# Editing a minibinder against a Bacillota FMN-binding protein

The target is an FMN-binding domain-containing protein from Bacillota, and its sequence here may cover just one domain.

Target sequence: MNKKFFLGALALVMLAGCGNANTGVDEEGAAASDAPATADAKTTSAEIEQDGATTKAEVTKEGDKVTAVSIDVIDEEGLSKKDLGDDYGMKAASTIEKEWYEQVEFLENYILENGVDSIKMTDDGKAENEDLKSGCTISIKTMVDAVKEAEAK

The site has two parts. The target's N-terminal helix offers lysines followed by hydrophobic residues, including Phe6, Leu7, Leu10 and Met14, with Cys18 just beyond. A loop and helix from Asp75 to Tyr88 present acidic side chains around Leu79 and Leu84.

The starting design is a 93-residue, three-helix minibinder: SLSEEERERIMIEELQEIILEMKKTKEKYKAIARKVGGKVTKYLKKYFYKRMAQYKEEFLKIIKKYGGEDIEENEEEFEELFVNPMMEEIINQ

A model of the two together, with the target as the first chain:
Amino acid sequence: MNKKFFLGALALVMLAGCGNANTGVDEEGAAASDAPATADAKTTSAEIEQDGATTKAEVTKEGDKVTAVSIDVIDEEGLSKKDLGDDYGMKAASTIEKEWYEQVEFLENYILENGVDSIKMTDDGKAENEDLKSGCTISIKTMVDAVKEAEAK
Amino acid sequence: SLSEEERERIMIEELQEIILEMKKTKEKYKAIARKVGGKVTKYLKKYFYKRMAQYKEEFLKIIKKYGGEDIEENEEEFEELFVNPMMEEIINQ
């Protein structure tokens, strides 16, 4: 087997054969605009800058009820940690084997179910609540602060 | 116990799966580049190349597993055939 010609041939077939992957899929994603039944949803946001990074929180309320929480961290070049997803690369070093975005999503759901004021933290800003620690072991103080600020608007 | 033809077919199928994932990663990074104003920043390059290095490790393991030789030559071709063209697409999105 001639590996030099083999890789070249494989690259040609695979790169050429995938040229249509962009058609149709993005339009369906963009067209999924089923609006919620409520007209009174209000979204507020807050940002906290620390060490060149920006922690961003968005909170959606329907009346007095928080119905969505979104947290992200944007680096000094504008890259979103959530957009990086698995490529951020925390999972292998995490004691709970969870990526950064997965732990943040766990925190978001915890806030939705229990309220942000239920969260207790260590002096170094990590969760003390046992049912939160099970899915989120990263530092959360700035994220919790951003959510509280957004909720107060 | 696998014939040479069966081993080659399986190897090709596994390599194709990796190439498909690399194409998805390329499109992801094109979208990220657009979102940050069309700039391919230092950190964007760092994350992309880190991910490509992981794909290269998987790719070479498969070649070695199914009787491939000359890992150094395959590393150079991987960069030339896949990584460099994909970065160029990300730059030009």

Every structure and outcome here comes from computer prediction, with nothing measured in a lab. Each round edits the parent sequence, the best binder so far, which is initially the starting design.

## Round 1: Glu8Lys/Glu27Tyr

Would Glu8Lys/Glu27Tyr be worth keeping? No, predicted binding declines sharply. No reliable complex emerges, so the parent stays. Neither glutamate, both in the binder's first helix, has a steady target contact to lose, which leaves the result unexplained.

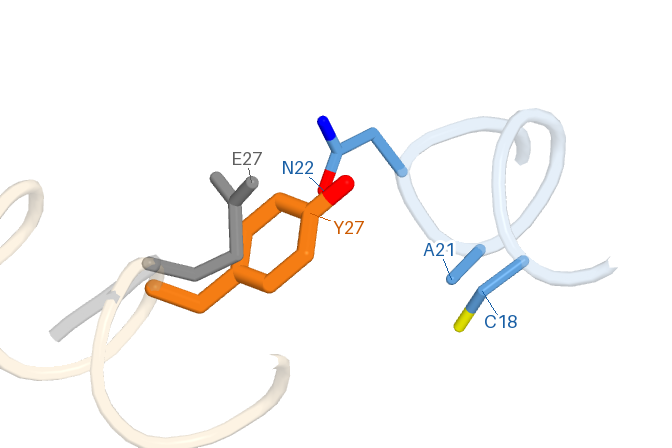
Glu27Tyr overlaid on the parent's pose near target Cys18, Ala21 and Asn22, with the old side chain gray, the new one orange and target residues blue. Only one of the repeated predictions is pictured each time, with dashes for its possible hydrogen bonds; the text counts only contacts that most of the models share.

## Round 2: Gln16Arg/Lys23Leu/Val36Ile

Does Gln16Arg/Lys23Leu/Val36Ile reduce predicted binding? Yes, greatly. In the parent's first helix, Lys23 rests against target Cys18 and Val36 against target Gly78 and Leu79, while Gln16 has no regular partner. The variant cannot be placed with confidence, and no single edit can be blamed.

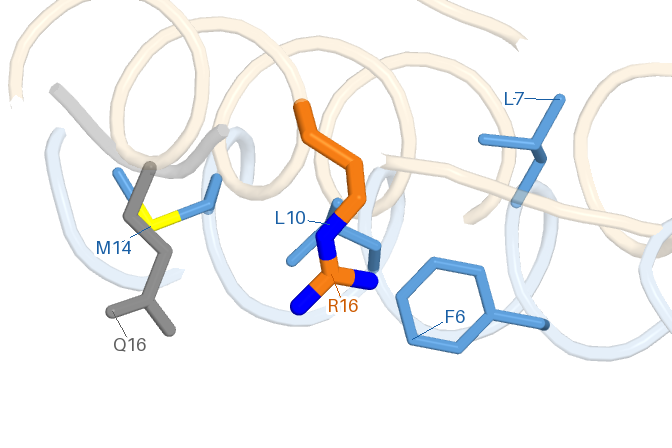
Gln16Arg overlaid on the parent's pose near target Phe6, Leu7, Leu10 and Met14.

## Round 3: Lys28Glu/Val36Leu/Glu77Gln

How does predicted affinity respond to Lys28Glu/Val36Leu/Glu77Gln? It falls. The binder's Lys28 forms a salt bridge with target Asp87 and hydrogen-bonds to the backbone of target Leu84. Glutamate instead puts negative charge beside that aspartate, so repulsion is a likely cause. The pose shifts, although binder Leu36 keeps valine's contacts and binder Gln77 adds a hydrogen bond to the backbone of target Leu7.

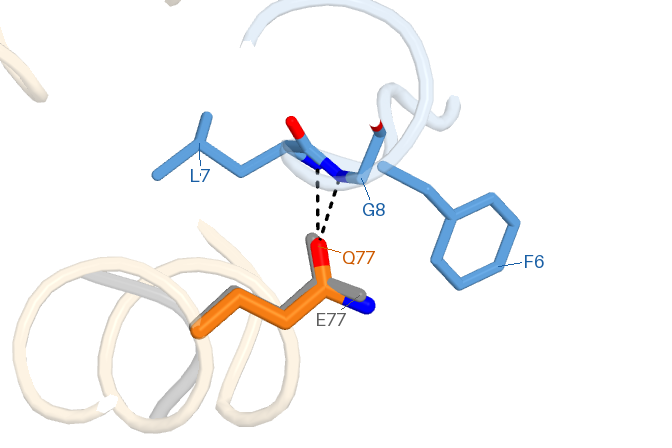
The binder's Glu77Gln near target Phe6, Leu7 and Gly8, with the old binder overlaid on the new pose.

## Round 4: Leu44His/Glu69Asp/Leu81Met

If we introduce Leu44His/Glu69Asp/Leu81Met, does predicted binding go down? Yes, it drops. Leu44, in the binder's second helix, packs against target Leu79. The more polar histidine only grazes it, and binder Tyr47 loses it too. That loss may outweigh new contacts along the target's N-terminal helix, including binder Met81 against Leu7. Binder position 69 remains unengaged.

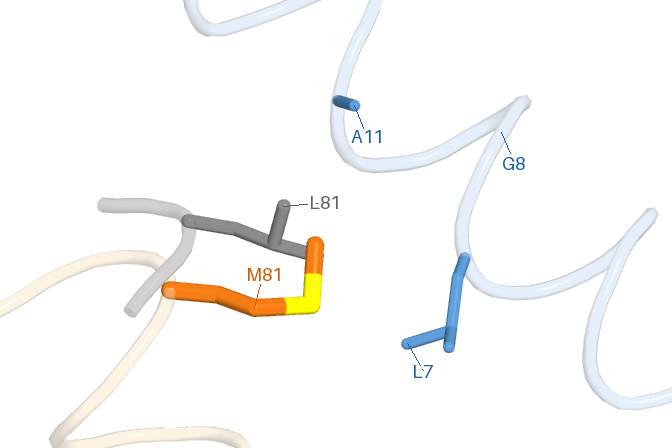
Leu81Met near target Leu7, Gly8 and Ala11.

## Round 5: Lys23Glu/Lys35Arg

Is Lys23Glu/Lys35Arg worth adopting? No, predicted binding is far weaker, with no dependable pose. The parent's Lys23 touches target Cys18, and its Lys35 pairs with target Asp83. Arginine preserves the positive charge, making the reversal at 23 the more obvious suspect, but neither edit is tested alone.

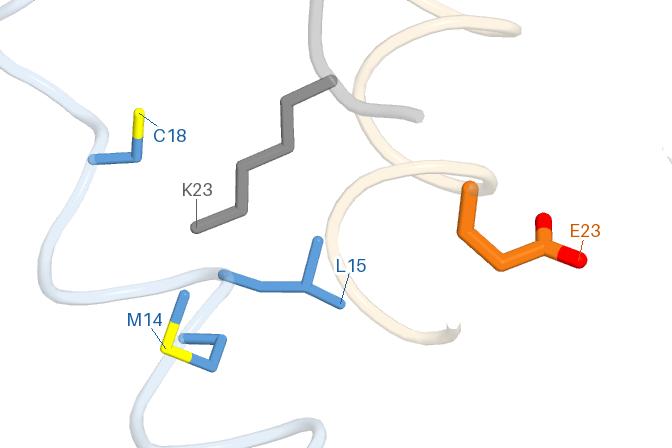
Lys23Glu overlaid on the parent's pose near target Met14, Leu15 and Cys18.

## Round 6: Ile19Val/Tyr47Leu

Does Ile19Val/Tyr47Leu weaken predicted binding? No, it holds about level, and the parent stays. The binder's Tyr47 spans target Leu79, Leu84 and Tyr88, while the smaller leucine reaches only Leu84. Binder Val19 picks up target Val13, and binder Tyr43 trades its hydrogen bonds for packing on target Leu79. Gains and losses may cancel.

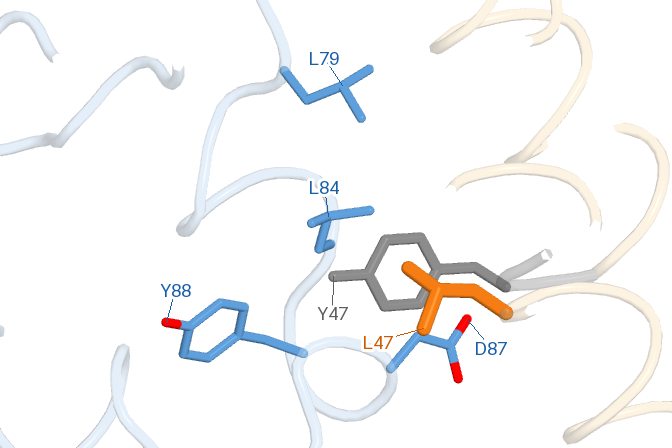
Tyr47Leu near target Leu79, Leu84, Asp87 and Tyr88.

## Round 7: Met11Leu/Phe59Leu

What happens to predicted affinity with Met11Leu/Phe59Leu? It falls steeply. The parent's Met11 has no steady partner, but its Phe59, in the second helix, lies against target Leu10. Leucine may be too small to replace that ring, though the variant yields no trustworthy complex to check.

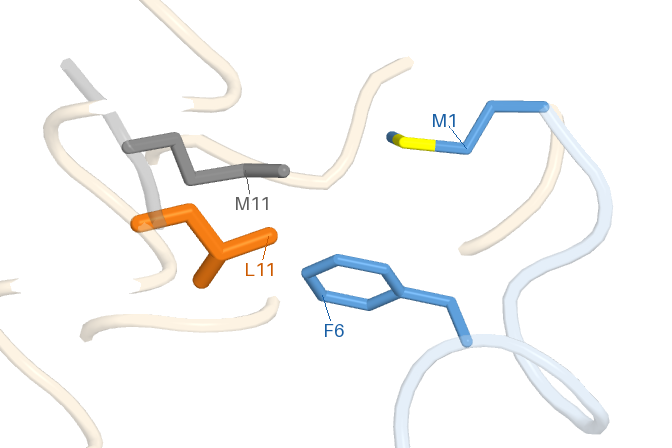
Met11Leu overlaid on the parent's pose near target Met1 and Phe6.

## Round 8: Lys23Met/Val36Ile

With Lys23Met/Val36Ile, does predicted binding go down? Yes, a long way, and the pose is uncertain. As in round 2, the edits alter the binder residues touching target Cys18 and the target's Gly78–Leu79 loop. Both rounds include Val36Ile, but both also replace Lys23, so the effects cannot be separated.

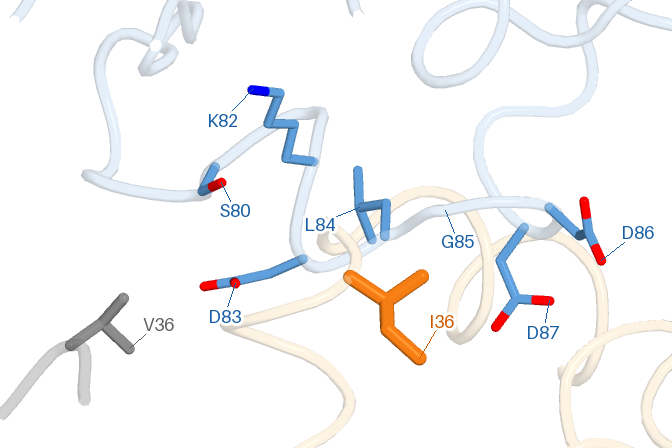
Val36Ile overlaid on the parent's pose near target Ser80 and Lys82 through Asp87.

## Round 9: Tyr43Trp/Arg51Asn/Glu77Asp

Would Tyr43Trp/Arg51Asn/Glu77Asp be worth carrying forward? No, predicted binding declines heavily, leaving no credible pose. The parent's Tyr43 hydrogen-bonds to target Glu76 and Glu77, its Arg51 pairs with target Asp87, and its own Glu77 touches target Leu7. Neutral asparagine cannot form arginine's salt bridge, one plausible cost among several.

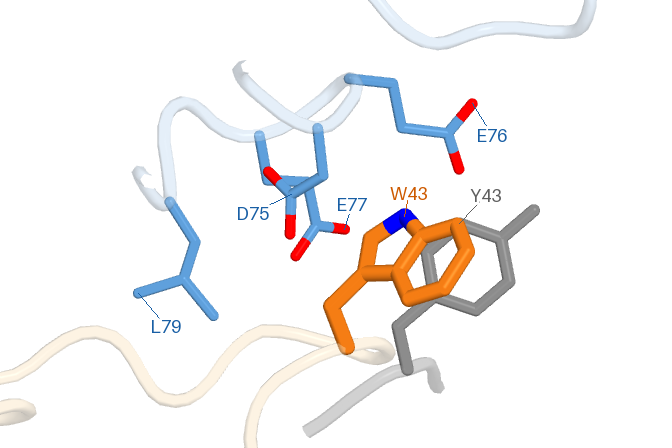
Tyr43Trp near target Asp75, Glu76, Glu77 and Leu79.

## Round 10: Ile12Val/Ile32Trp/Phe59Leu

Does Ile12Val/Ile32Trp/Phe59Leu reduce predicted binding? Yes, severely, and no convincing complex forms. The parent's Ile12 lacks a stable contact, while its Ile32 sits against target Asp83, where tryptophan may be too bulky. Phe59Leu again removes the ring beside target Leu10.

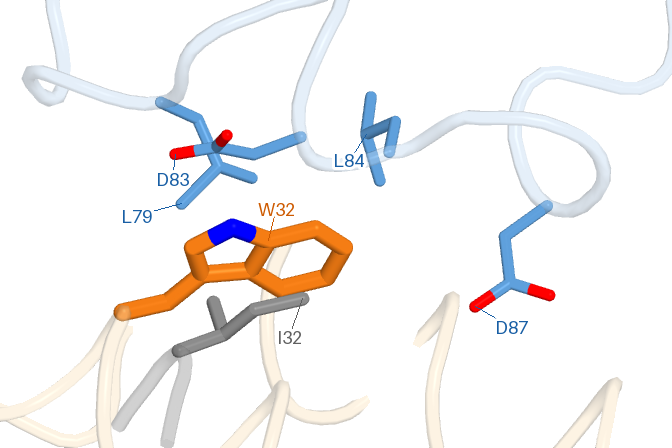
Ile32Trp near target Leu79, Asp83, Leu84 and Asp87.

## Round 11: Glu69Tyr/Glu73Asp

How does Glu69Tyr/Glu73Asp change predicted affinity? It rises, and this variant becomes the parent sequence. Both positions lie in the loop between the binder's second and third helices, previously without steady target contacts. Tyr69 now packs against target Lys3, plausibly because an aromatic ring suits lysine's long hydrocarbon stem. Binder Asp73 finds no partner, though its contribution is not isolated.

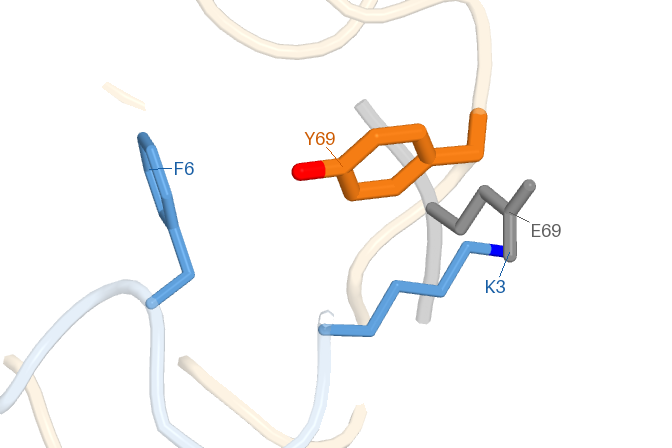
Glu69Tyr near target Lys3 and Phe6, with the old binder overlaid on the new pose.

## Round 12: Leu15Asp/Val36Thr/Thr41Lys

If we add Leu15Asp/Val36Thr/Thr41Lys, does predicted binding drop? Yes, and the new parent stays. Aspartate gives up binder Leu15's hydrophobic contact with target Leu10. Binder Thr36 only brushes target Gly78 and Leu79, and binder Lys41 loses threonine's hydrogen bond to target Glu77. The pose shifts and binder Tyr43 loses its hydrogen bonds, losses that binder Val40's new packing apparently cannot offset.

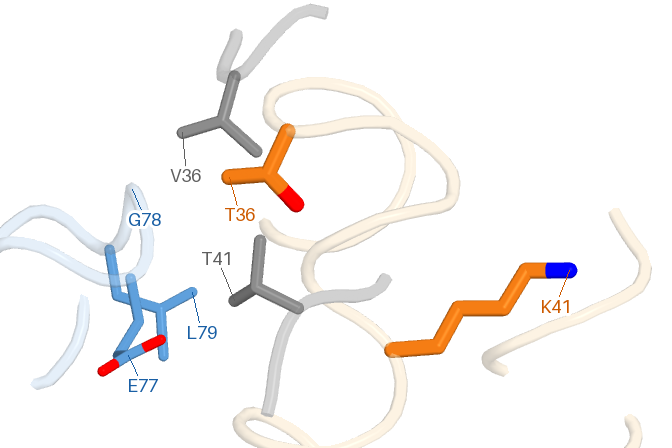
Val36Thr and Thr41Lys near target Glu77, Gly78 and Leu79.

## Round 13: Glu14Lys/Lys23Met/Tyr43Lys

Is Glu14Lys/Lys23Met/Tyr43Lys worth keeping? Yes, predicted binding improves, making this the parent sequence. Binder Lys43 exchanges tyrosine's hydrogen bonds for a salt bridge with target Asp75 and lies along target Glu77 and Leu79. A positive tip on a greasy stem seems to suit this acidic loop.

Binder Met23 packs against target Cys18, where the parent's lysine only skims target Met14. Methionine is therefore workable here, despite round 8's result in a different background. Binder Lys14 makes no steady contact, and Val36 slips off target Leu79. The gain belongs to the edits as a set.

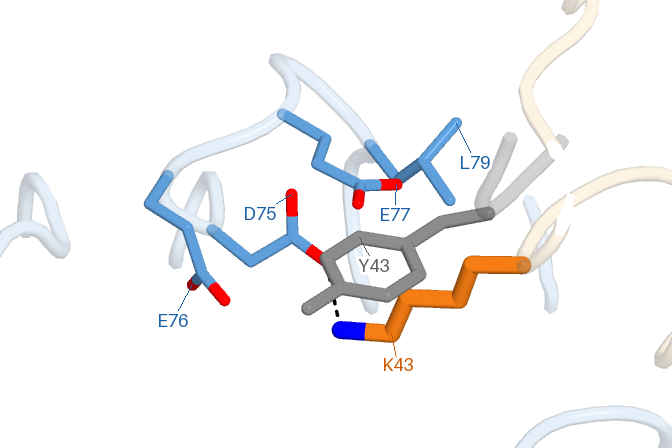
Tyr43Lys near target Asp75, Glu76, Glu77 and Leu79.

## Round 14: Lys43Arg/Asp70Arg

Does Lys43Arg/Asp70Arg lower predicted binding? No, it barely changes, and the parent stays. Binder Arg43 keeps lysine's contacts and adds a salt bridge to target Glu76, suggesting either positive residue can serve. Binder loop position 70 only grazes target Lys3 with either charge.

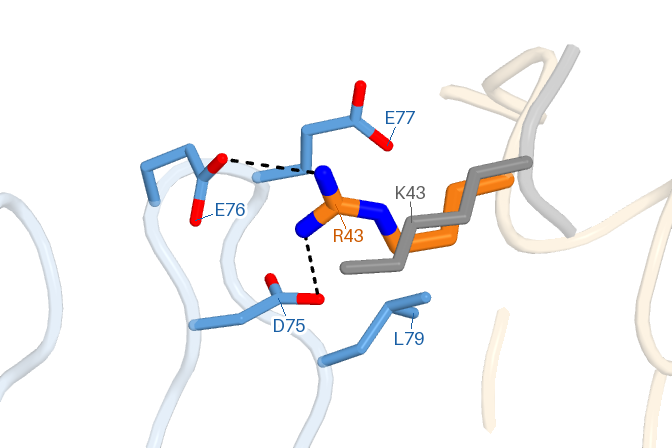
Lys43Arg near target Asp75, Glu76, Glu77 and Leu79.

## Round 15: Leu44Asp/Phe82Tyr

What does Leu44Asp/Phe82Tyr do to predicted affinity? It plunges, with no reliable pose. The parent's Leu44 meets target Leu79, and its Phe82, in the third helix, meets target Ala11. Both edits add polarity at hydrophobic contacts, and aspartate probably also sits poorly beside the target's acidic loop.

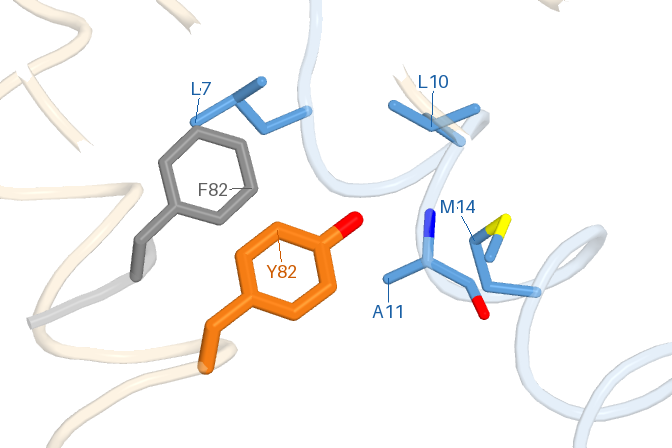
Phe82Tyr near target Leu7, Leu10, Ala11 and Met14.

## Round 16: Val36Gln/Thr41Lys

If we introduce Val36Gln/Thr41Lys, does predicted binding go down? No, it holds roughly steady, so the parent stays. Binder Gln36 adds hydrogen bonds to the backbone of target Glu77 and Gly78. Unlike in round 12, binder Lys41 engages target Glu77, bonding to its backbone. However, binder Lys43 and Leu44 both leave target Leu79, so the new bonds may merely replace lost packing.

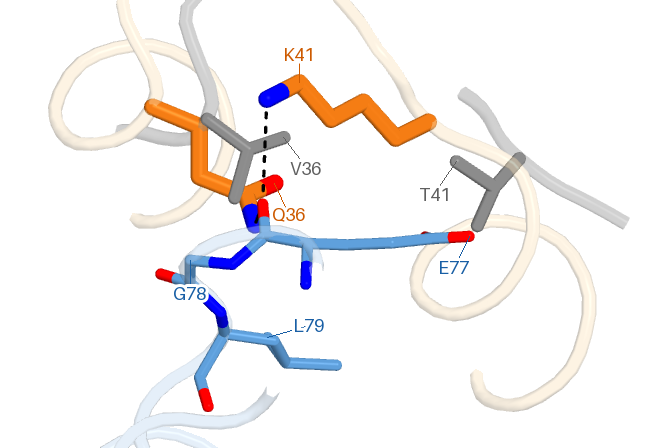
Val36Gln and Thr41Lys near target Glu77, Gly78 and Leu79.

## Round 17: Ile12Met/Ile19Ala/Phe82Lys

Would Ile12Met/Ile19Ala/Phe82Lys be worth adopting? No, predicted binding declines. The parent's Ile12, Ile19 and Phe82 touch target Phe6, Met14 and Ala11 respectively, and none of their replacements holds on. The pose shifts, and binder Leu44 leaves target Leu79. Losing hydrophobic cover along the target's helix is the likely cost.

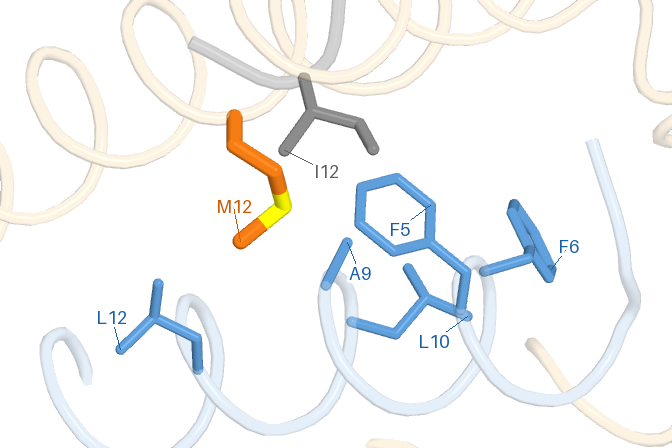
Ile12Met near target Phe5, Phe6, Ala9, Leu10 and Leu12.

## What this target wants

The best design comes from round 13 and carries Glu14Lys/Lys23Met/Tyr43Lys/Glu69Tyr/Glu73Asp. Its predicted binding is far better than the starting design's, with a confidently modelled interface.

Final sequence: SLSEEERERIMIEKLQEIILEMMKTKEKYKAIARKVGGKVTKKLKKYFYKRMAQYKEEFLKIIKKYGGYDIEDNEEEFEELFVNPMMEEIINQ

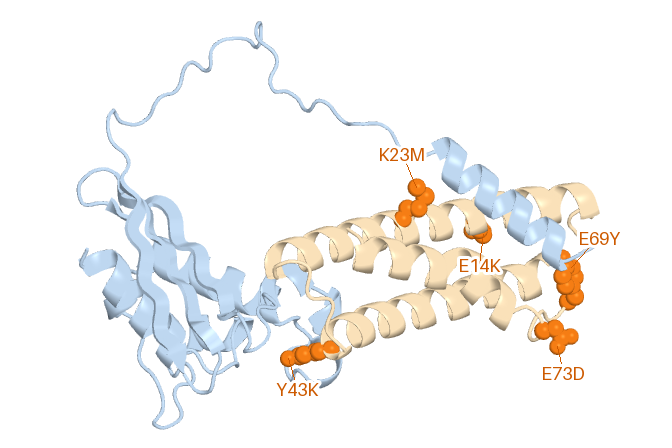
The final complex, with the target pale blue, the binder pale orange and side chains that differ from the start as orange spheres.

Along the target's N-terminal stretch, the predictions favor hydrophobic side chains. The binder's Met11 and Ile12 cover target Phe6, its Leu15 meets Leu10, its Ile19 meets Met14, and its Met23 meets Cys18. Binder Phe59, Tyr69 and Phe82 set aromatic rings against target Leu7, Lys3 and Ala11 respectively.

At the acidic patch, they favor positive charge: binder Lys28 and Arg51 for target Asp87, binder Lys35 for Asp83, and lysine or arginine at binder position 43 for Asp75. Binder Tyr29 and Thr41 supply hydrogen bonds, while Leu44 and Tyr47 pack on the target's leucines. Some latitude appears at binder positions 36, 41 and 47.

Because the edits come in groups, the cautions are inferences. The predictions argue against negative charge at binder position 28, polar residues at 15, 44 or 82, a neutral residue at 51, a bulky ring at 32 and a smaller side chain at 59.